# Sixteen trials on an antibody Fv against a LIM-domain protein

Target, a LIM zinc-binding domain-containing protein from Rhabditida: MPEMRLPSTSVYEEFINARNEIALDIGYVAANIPKRMECHKCSGILERDEMAVIAPKLGESTGWHPACFTCTTCEQLLVDLTYCVKDDQIYCERHYAELHKPRCAACDEVR

Starting antibody Fv, heavy and light chains, each numbered straight through from its own first residue: VH: EVQLQQSGAELVKPGASVKLSCKASGYTFTNYVIYWVKQRPGQGPEWIGEIRPETDYVKFNEKFKSKATLTVDKSSSTAYIQLSSLTSEDSAVYYCSSRDLEGEDPQGLDYWGQGTTLTVSS VL: DVVMTQTPKFLLVSAGDRVTITCKASQSIRKNLAWYQQKPGQSPKLLIYYASTRHTGVPDRFTGSGYGTDFTFTISAVQAEDLAVYFCQQRYYGPFTFGGGTKLEIK

Computed backbone of the complex, before any changes:
């Protein structure tokens, strides 16, 4: 079997993966936040020295109560802190992908 | 001096919509979040939701998500609440208020409008 | 939502009496609790925030205490101008829910 490179397919997959990687991130728990902030989900106050989940793609001044770090669509807790961002909202990978179902890949493919 | 001036009383029929206003003065409008409270006689007040003027970002009490629409007009420093499909349960005094996280003591902020009485009468 | 249970609903007292009002939250709100006074025909006025901090200009007779779920508001010696409805509000988890209120009347 000849080795067949599919450069157009590989380029398409790299483009899709790069777009997904730009949106995908991992949050972290700050045990003591240095400055008061409001929870991004519920607007409740997170005081200085409280524990908060931080989502770096939304900035270090944006945080959540740990119980509020949930997917915007299904509201399930993002227990592994993996999240995707769209329009200042966080999503699990599944529901982020469903928001961005592409047009037919064949429609954008050039042979 | 900070002031929140609300529009005058409204008498409306069931099924209609109404838009209430809250004009802010004495501070930079985009520095504060504007929120709304509903208060019926003999009942506890209810937080309706809030809007961030610089981004138009809205957060709601889920109870009011289908009832209320929050908007701002930055050029006039005015916030609005529109209430739709009115029923007698919507008869109440509606207050606007502001909050800010940037101050030394943000939970100590105490700016309120004078309230707007809405009466829904068949 | 955090449910705030406020008691009592009504108090009829004499000038000089001590008044105690309580709020209980359905889950911990740490110290994120405010107390308001609302006189007839007026908008709410903040008295206490962070459970125990008096707002600027609030007389010493108004005090608050509590942490977590159980909070107390006290007027040490009631005056005639204290005729109002009093209510608590939690500000830890949105939506920021209020207690049902306590109407205070003076004999």
């Amino acid at each position: 079997m000849p080795e067949m490179r599919l450069p157009s397919t590989s380029v398409y997959e790299e483009f899709i993966n790069a777009r997904n990687e730009i949106a995908l991130d991992i949050g972290y728990v700050a045990a003591n936040i240095p400055k008061r902030m409001e929870c991004h989900k519920c607007s409740g106050i997170l005081e200085r020295d409280e524990m908060a989940v931080i989502a770096p793609k939304l900035g270090e001044s944006t945080g959540w109560h740990p119980a509020c770090f949930t997917c915007t669509t299904c509201e399930q807790l993002l227990v592994d802190l993996t999240y995707c961002v769209k329009d200042d909202q966080i999503y699990c990978e599944r529901h982020y992908a469903e928001l961005h179902k592409p047009r037919c890949a064949a429609c954008d493919e050039v042979r | 001096e900070v002031q929140l001036q609300q529009s005058g009383a409204e008498l409306v029929k069931p099924g209609a919509s109404v838009k209430l206003s809250c004009k802010a003065s004495g501070y930079t409008f985009t520095n504060y979040v504007i929120y709304w409270v509903k208060q019926r006689p003999g009942q506890g007040p209810e937080w309706i939701g809030e809007i961030r003027p610089e981004t138009d970002y809205v957060k709601f009490n889920e109870k009011f998500k289908s009832k209320a629409t929050l908007t701002v007009d930055k050029s006039s420093s005015t916030a609005y609440i529109q209430l739709s499909s009115l029923t007698s349960e919507d008869s109440a005094v509606y207050y606007c208020s502001s909050r800010d996280l940037e101050g030394e003591d943000p939970q100590g902020l105490d700016y309120w409008g004078q309230g707007t009485t809405l009466t829904v009468s068949s | 939502d955090v449910v705030m249970t406020q008691t009592p609903k009504f108090l009829l007292v004499s000038a000089g009496d001590r008044v105690t009002i309580t709020c209980k939250a359905s889950q911990s709100i740490r110290k994120n609790l405010a107390w308001y006074q609302q006189k007839p025909g007026q908008s709410p006025k903040l008295l206490i925030y962070y459970a125990s901090t008096r707002h600027t200009g609030v007389p010493d007779r108004f005090t608050g205490s509590g942490y977590g779920t159980d909070f107390t508001f006290t007027i040490s010696a009631v005056q005639a101008e204290d005729l109002a409805v009093y209510f608590c509000q939690q500000r830890y988890y949105g939506p920021f829910t209020f207690g049902g209120g306590t109407k205070l009347e003076i004999k």

Every structure and every binding result below is computed by a model, not measured.

1. Two changes come together: heavy-chain P106D, in the binding loop CDR-H3, and light-chain Y92R, in CDR-L3. In the parent, P106 packs against the target's R36, while Y92 packs on H65, hydrogen-bonds to E50 and makes a backbone hydrogen bond to H65. Does this mutant bind the target less or more avidly than the parent? About equally avidly, by prediction, so the parent stays. R92 forms a salt bridge with E50 and keeps the backbone bond to H65, but D106 only grazes R36 and I45. Perhaps a gain at one position offsets a loss at the other; the pair alone cannot show it.

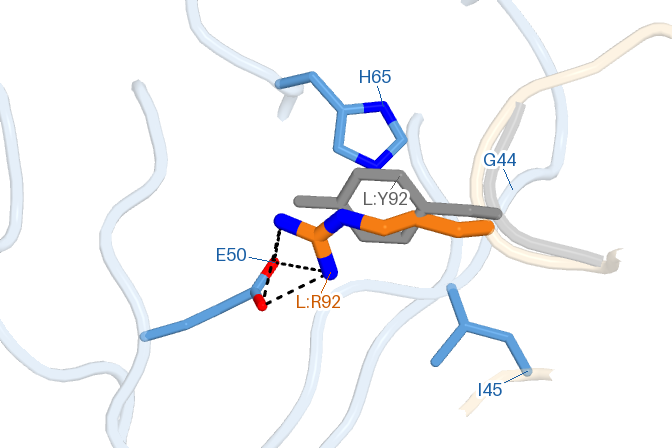
Light-chain Y92R, with the old side chain in gray, the new one in orange and target residues G44, I45, E50 and H65 in blue. Throughout, dashed lines are the polar contacts of just the one model drawn; the text follows the consensus of the predictions, so the two can differ.

2. Now take heavy-chain R52Y (CDR-H2) with light-chain Y50F (CDR-L2) and Y93R (CDR-L3). In the parent, R52 forms a salt bridge with the target's E38, Y50 hydrogen-bonds to R36 and E47 and packs on E47, and Y93 packs on H65. Are these changes harmful or helpful to the complex? Harmful, the model predicts, and the parent stays. It offers no reliable placement for the new side chains, so their contacts cannot be read. Tyrosine does lack the charge that R52 offers E38, which may be part of the loss, but three changes share the blame.

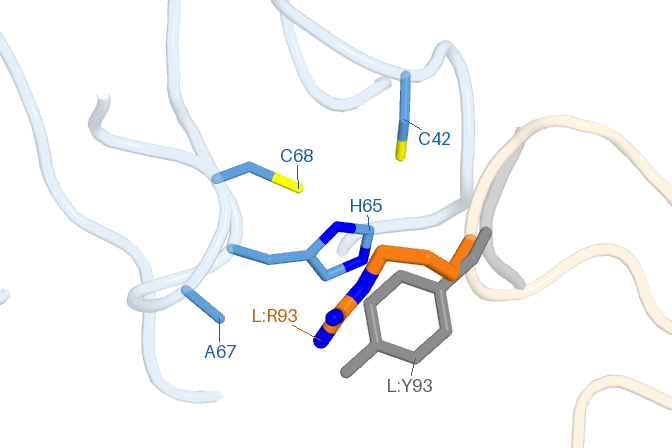
Light-chain Y93R beside target residues C42, H65, A67 and C68.

3. Heavy-chain Q107N (CDR-H3) joins light-chain R91S and G94L (both CDR-L3). The parent's Q107 packs on the target's I45, R91 lightly touches G44 and I45, and G94 makes a backbone-to-backbone hydrogen bond with C42. Do the three changes strengthen binding? No, binding is predicted to become far weaker, and the parent stays. The new contacts are too uncertain to describe. One suspicion is that leucine's bulk does not fit where glycine sits close to the target, though this mutant cannot isolate it.

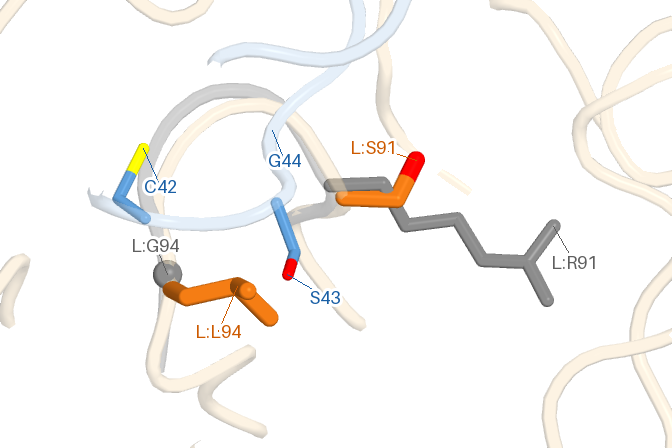
Light-chain G94L and R91S, laid onto the earlier design's pose, near target residues C42, S43 and G44.

4. Light-chain K31R is a single change in CDR-L1, at a residue with no steady contact to the target in the parent. Could it boost the binder's avidity? No, avidity is expected to stay about level, and the parent is kept. R31 has no steady contact either. Elsewhere, heavy-chain Q107 gains a hydrogen bond to the target's E47, while heavy-chain K59 loses one to the backbone of C39. Lysine and arginine are both positively charged, so a small effect is unsurprising.

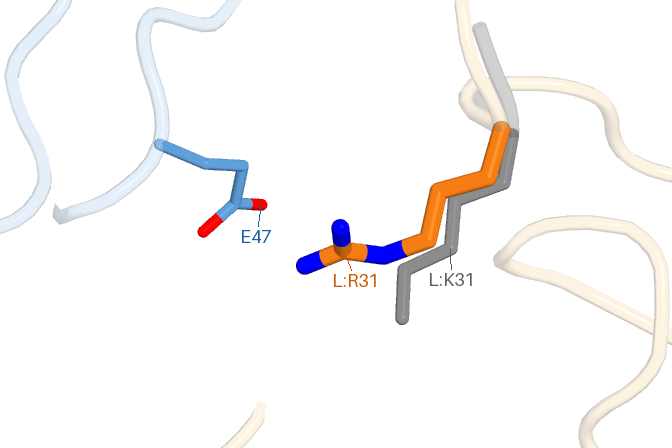
Light-chain K31R and target residue E47.

5. Light-chain Y93S changes one CDR-L3 residue, whose ring packs on the target's H65 in the parent. Does the mutant bind less or more avidly? Less avidly, according to the model, so the parent stays. The position of S93 is not predicted with confidence. The likely reason is size: serine is small and has no aromatic ring to cover H65.

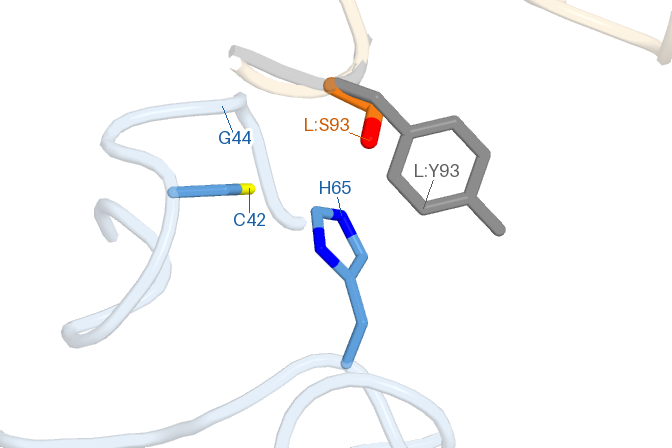
Light-chain Y93S near target residues C42, G44 and H65.

6. The next mutant carries heavy-chain G103L (CDR-H3) with light-chain Y92W and F96S (both CDR-L3). In the parent, G103 lightly touches the target's R36, Y92 contacts E50 and H65 as before, and F96 packs on S43 and G44. Harmful or helpful? Strongly harmful, the prediction says, and the parent stays. No trustworthy contacts emerge for the three new residues. Serine cannot replace the broad nonpolar surface of F96, which may contribute, but the trial does not separate the changes.

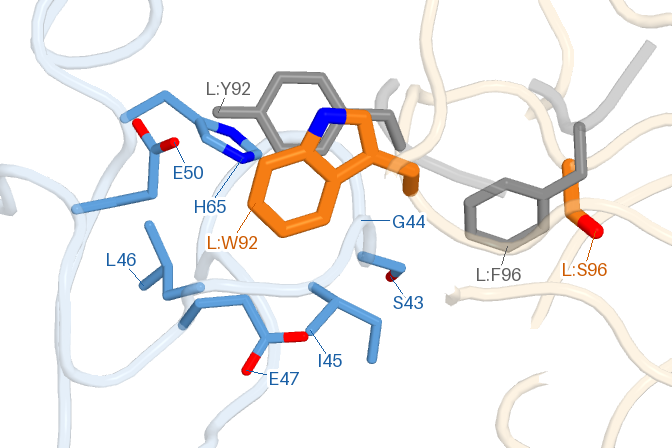
Light-chain Y92W and F96S around target residues S43, G44, I45, L46, E47, E50 and H65.

7. Consider heavy-chain K59Y (CDR-H2) with light-chain R30L (CDR-L1) and Y50F (CDR-L2). The parent's K59 hydrogen-bonds to S43 and to the backbone of C39 and H40 on the target; R30 packs on E50 and forms a salt bridge with it; Y50 hydrogen-bonds to R36 and E47 and packs on E47. Does this trio strengthen binding? No, it is predicted to weaken it, and the parent stays. The model is unsure where the new side chains lie. Two positive charges disappear beside an acidic stretch of target, a plausible but unproven cause.

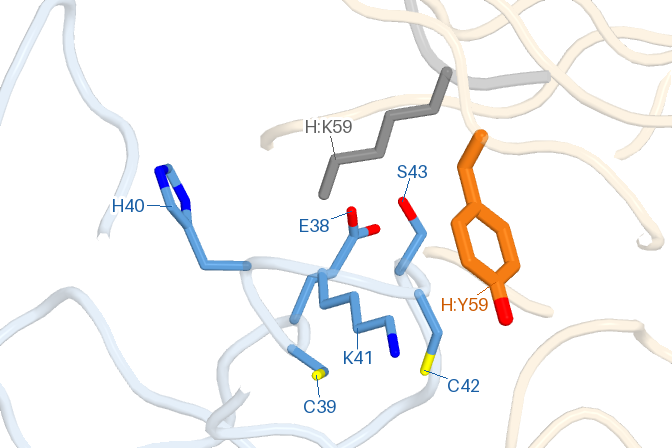
Heavy-chain K59Y near target residues E38, C39, H40, K41, C42 and S43.

8. Heavy-chain R99Y and L101I (both CDR-H3) are combined with light-chain G94L (CDR-L3). In the parent, R99 forms a salt bridge with the target's E38, L101 lightly touches R36 and E38, and G94 has its backbone bond with C42. Could they boost avidity? No, they probably reduce it greatly, and the parent stays. Again the new contacts cannot be trusted. Tyrosine has no positive charge to pair with E38, which may matter, but G94L is here too.

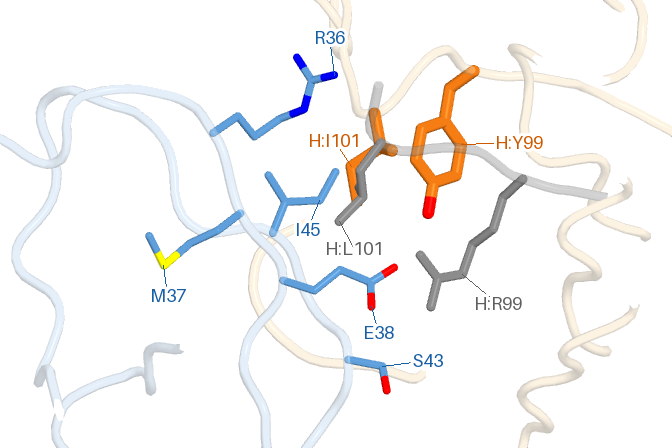
Heavy-chain L101I and R99Y near target residues R36, M37, E38, S43 and I45.

9. Light-chain Y50M stands alone, in CDR-L2. The parent's Y50 hydrogen-bonds to the target's R36 and E47 and packs on E47. Is the mutant less or more avid? Neither: the two are predicted to be about equal, and the parent stays. M50 still packs on E47 but loses both hydrogen bonds, while heavy-chain K59 gains a salt bridge with E38. Tyrosine's polar group therefore seems dispensable here.

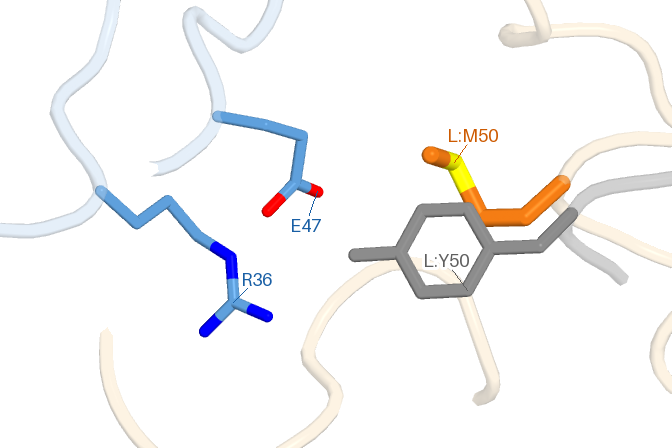
Light-chain Y50M near target residues R36 and E47.

10. Light-chain Y92R returns, this time without P106D. The parent's Y92 packs on the target's H65, hydrogen-bonds to E50 and makes a backbone hydrogen bond to H65. Harmful or helpful? Helpful, in the model's estimate, so Y92R joins the parent. R92 forms a salt bridge with E50, pairs backbone to backbone with I45 and keeps the backbone bond to H65. Light-chain R30 also gains a salt bridge with D49. Positive charge probably suits this acidic spot.

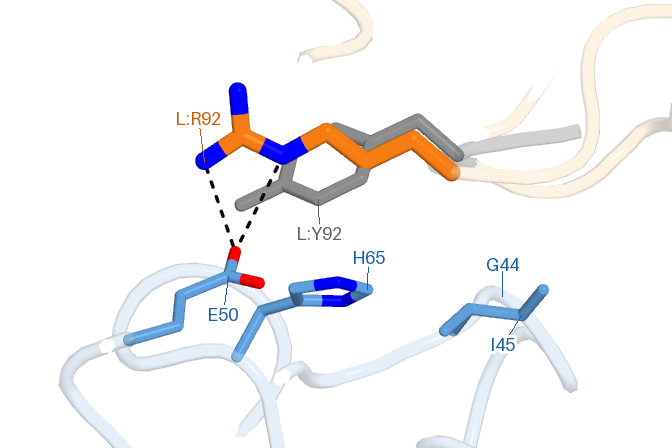
Light-chain Y92R near target residues G44, I45, E50 and H65.

11. To this parent come heavy-chain Y57L (CDR-H2) and light-chain R30M and K31R (both CDR-L1). Y57 only brushes the target's Q89, R30 packs on E50 and forms salt bridges with D49 and E50, and K31 brushes E47. Do these changes strengthen binding? Yes, binding is predicted to be stronger, and all three are carried forward. L57 still only brushes Q89, M30 packs on E47 and E50, and R31 lies near E47 and D49. Perhaps R30's charge is less needed now that R92 pairs with E50, but no single change can claim the gain.

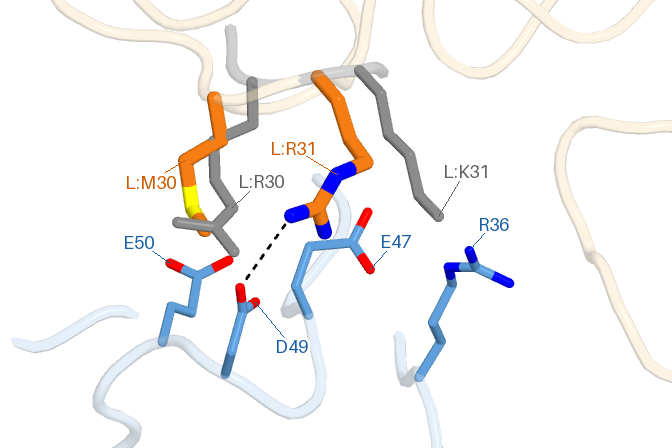
Light-chain R30M and K31R near target residues R36, E47, D49 and E50.

12. Light-chain Y50N (CDR-L2) and Y93F (CDR-L3) are made together. In the parent, Y50 hydrogen-bonds to and packs on both R36 and E47 of the target, and Y93 packs on H65. Could the pair boost avidity? Yes, it likely does, and both changes join the parent. N50 keeps a hydrogen bond to R36, F93 still packs on H65, and R31 now packs on E47. Phenylalanine retains the aromatic ring, which seems to be what H65 needs; the share owed to each change is unknown.

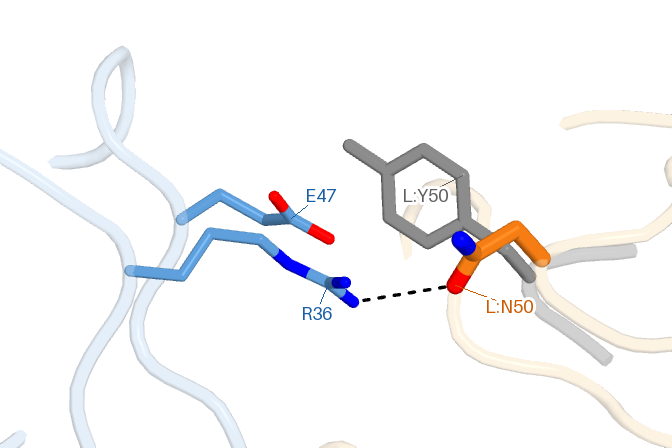
Light-chain Y50N near target residues R36 and E47.

13. Heavy-chain L109V (CDR-H3) is joined by light-chain N32G (CDR-L1) and N50I (CDR-L2). The parent's L109 has no steady target contact, N32 hydrogen-bonds to the target's R36 and packs on I45 and E47, and N50 hydrogen-bonds to R36. Less or more avid? More avid, the model predicts, and all three changes are kept. V109 still makes no steady contact, G32 barely reaches I45, and I50 packs on R36. Direct contacts shrink overall, so they do not explain the gain.

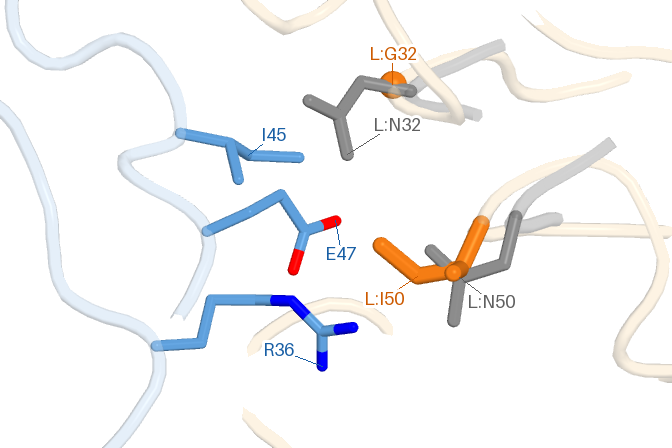
Light-chain N32G and N50I near target residues R36, I45 and E47.

14. Heavy-chain R99L (CDR-H3) comes with light-chain F93T and G94W (both CDR-L3). In the parent, R99 forms its salt bridge with the target's E38, F93 packs on H65, and G94 lightly touches C42 and G44. Harmful or helpful? Severely harmful, by prediction, and the parent stays. The binder now sits differently on the target: L99 merely grazes R36, and T93 and W94 hold no steady contact. Losing both the charge at 99 and the ring at 93 may explain much of this, but the parts cannot be separated.

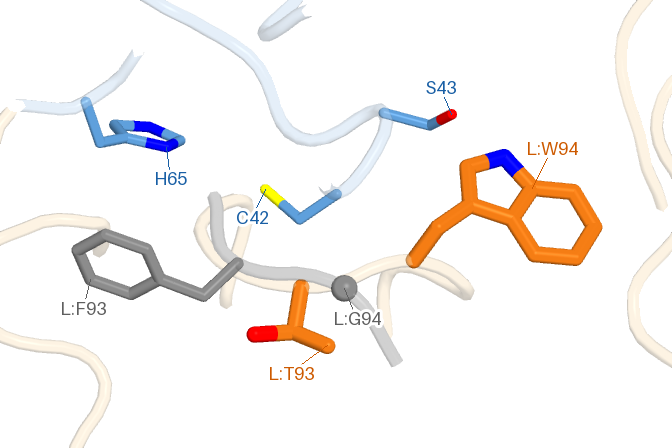
Light-chain G94W and F93T near target residues C42, S43 and H65.

15. Light-chain M30R (CDR-L1), R92Y and F93Y (both CDR-L3) restore three starting residues. The parent's M30 packs on the target's E47 and E50, R92 has its salt bridge with E50 and backbone bonds to I45 and H65, and F93 packs on H65. Does going back strengthen binding? No, binding is expected to weaken, and the parent stays. R30 regains a salt bridge with E50, Y92 contacts I45, E50 and H65, and Y93 packs on H65 and C68, while light-chain R91 no longer packs on I45. With so many contacts present, the contacts alone do not account for the drop.

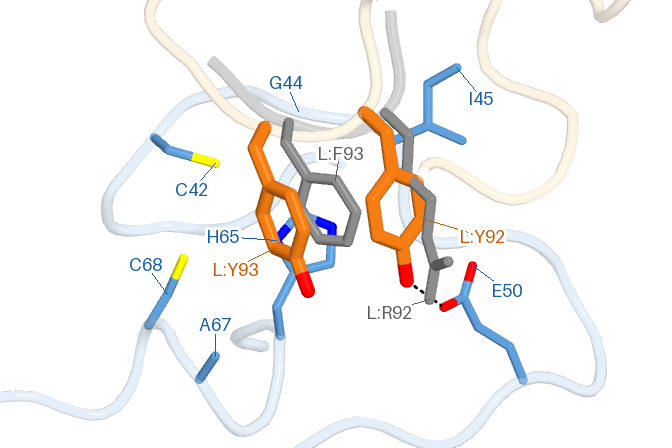
Light-chain R92Y and F93Y near target residues C42, G44, I45, E50, H65, A67 and C68.

16. Last comes heavy-chain E50K, a single change in CDR-H2 that reverses a charge. The parent's E50 hydrogen-bonds to the target's S43. Could lysine boost avidity? No, it likely reduces it, and the parent stays. K50 forms a salt bridge with E38 and still hydrogen-bonds to S43, but heavy-chain R99 loses its salt bridge with E38 and K59 its hydrogen bond to S43. The new positive charge probably competes with those already there.

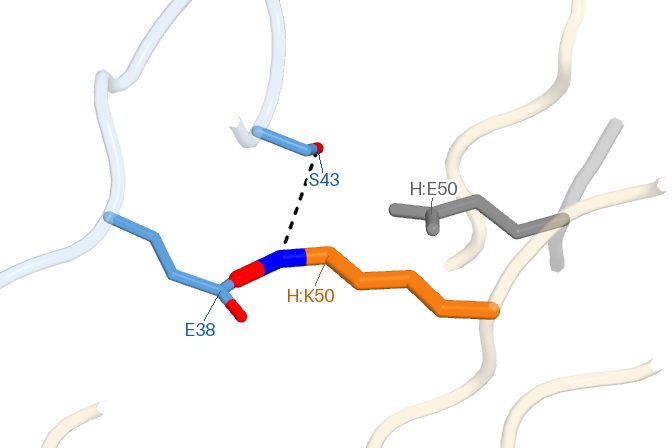
Heavy-chain E50K near target residues E38 and S43.

The best design overall is the mutant from trial 13, predicted to bind far better than the start. It carries heavy-chain Y57L and L109V, and light-chain R30M, K31R, N32G, Y50I, Y92R and Y93F.

Final design, heavy and light chains: VH: EVQLQQSGAELVKPGASVKLSCKASGYTFTNYVIYWVKQRPGQGPEWIGEIRPETDLVKFNEKFKSKATLTVDKSSSTAYIQLSSLTSEDSAVYYCSSRDLEGEDPQGVDYWGQGTTLTVSS VL: DVVMTQTPKFLLVSAGDRVTITCKASQSIMRGLAWYQQKPGQSPKLLIYIASTRHTGVPDRFTGSGYGTDFTFTISAVQAEDLAVYFCQQRRFGPFTFGGGTKLEIK

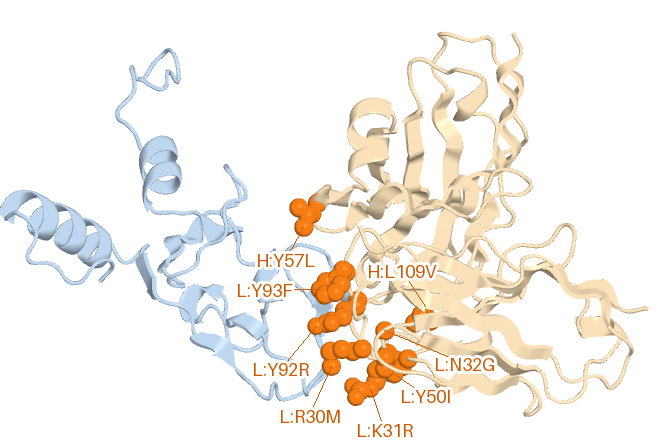
The whole final complex, with the target in pale blue, the binder in pale orange and the side chains that differ from the start as orange spheres.

What does this target want from a binder? The predictions favor positive charge facing its acidic residues. Light-chain R92, opposite E50, has the clearest support, because Y92R helps on its own. Heavy-chain R52 and R99, opposite E38, and K59, at S43 and H40, look worth keeping, though they were replaced only in groups. Heavy-chain E50 is best left acidic: lysine there costs binding by itself. At light-chain 93, an aromatic ring over H65 is favored, and serine alone is harmful. Light-chain F96, on S43 and G44, probably needs its nonpolar bulk, again judged only from a group.

Light-chain 50 is more forgiving: methionine is neutral alone, and asparagine and then isoleucine appear in improved groups. Light-chain 30 accepts methionine in one such group. Avoid large side chains at light-chain G94; leucine and tryptophan appear only in mutants predicted to be far worse, though never alone. Finally, more contacts do not guarantee a better prediction, so test changes singly when the cause matters.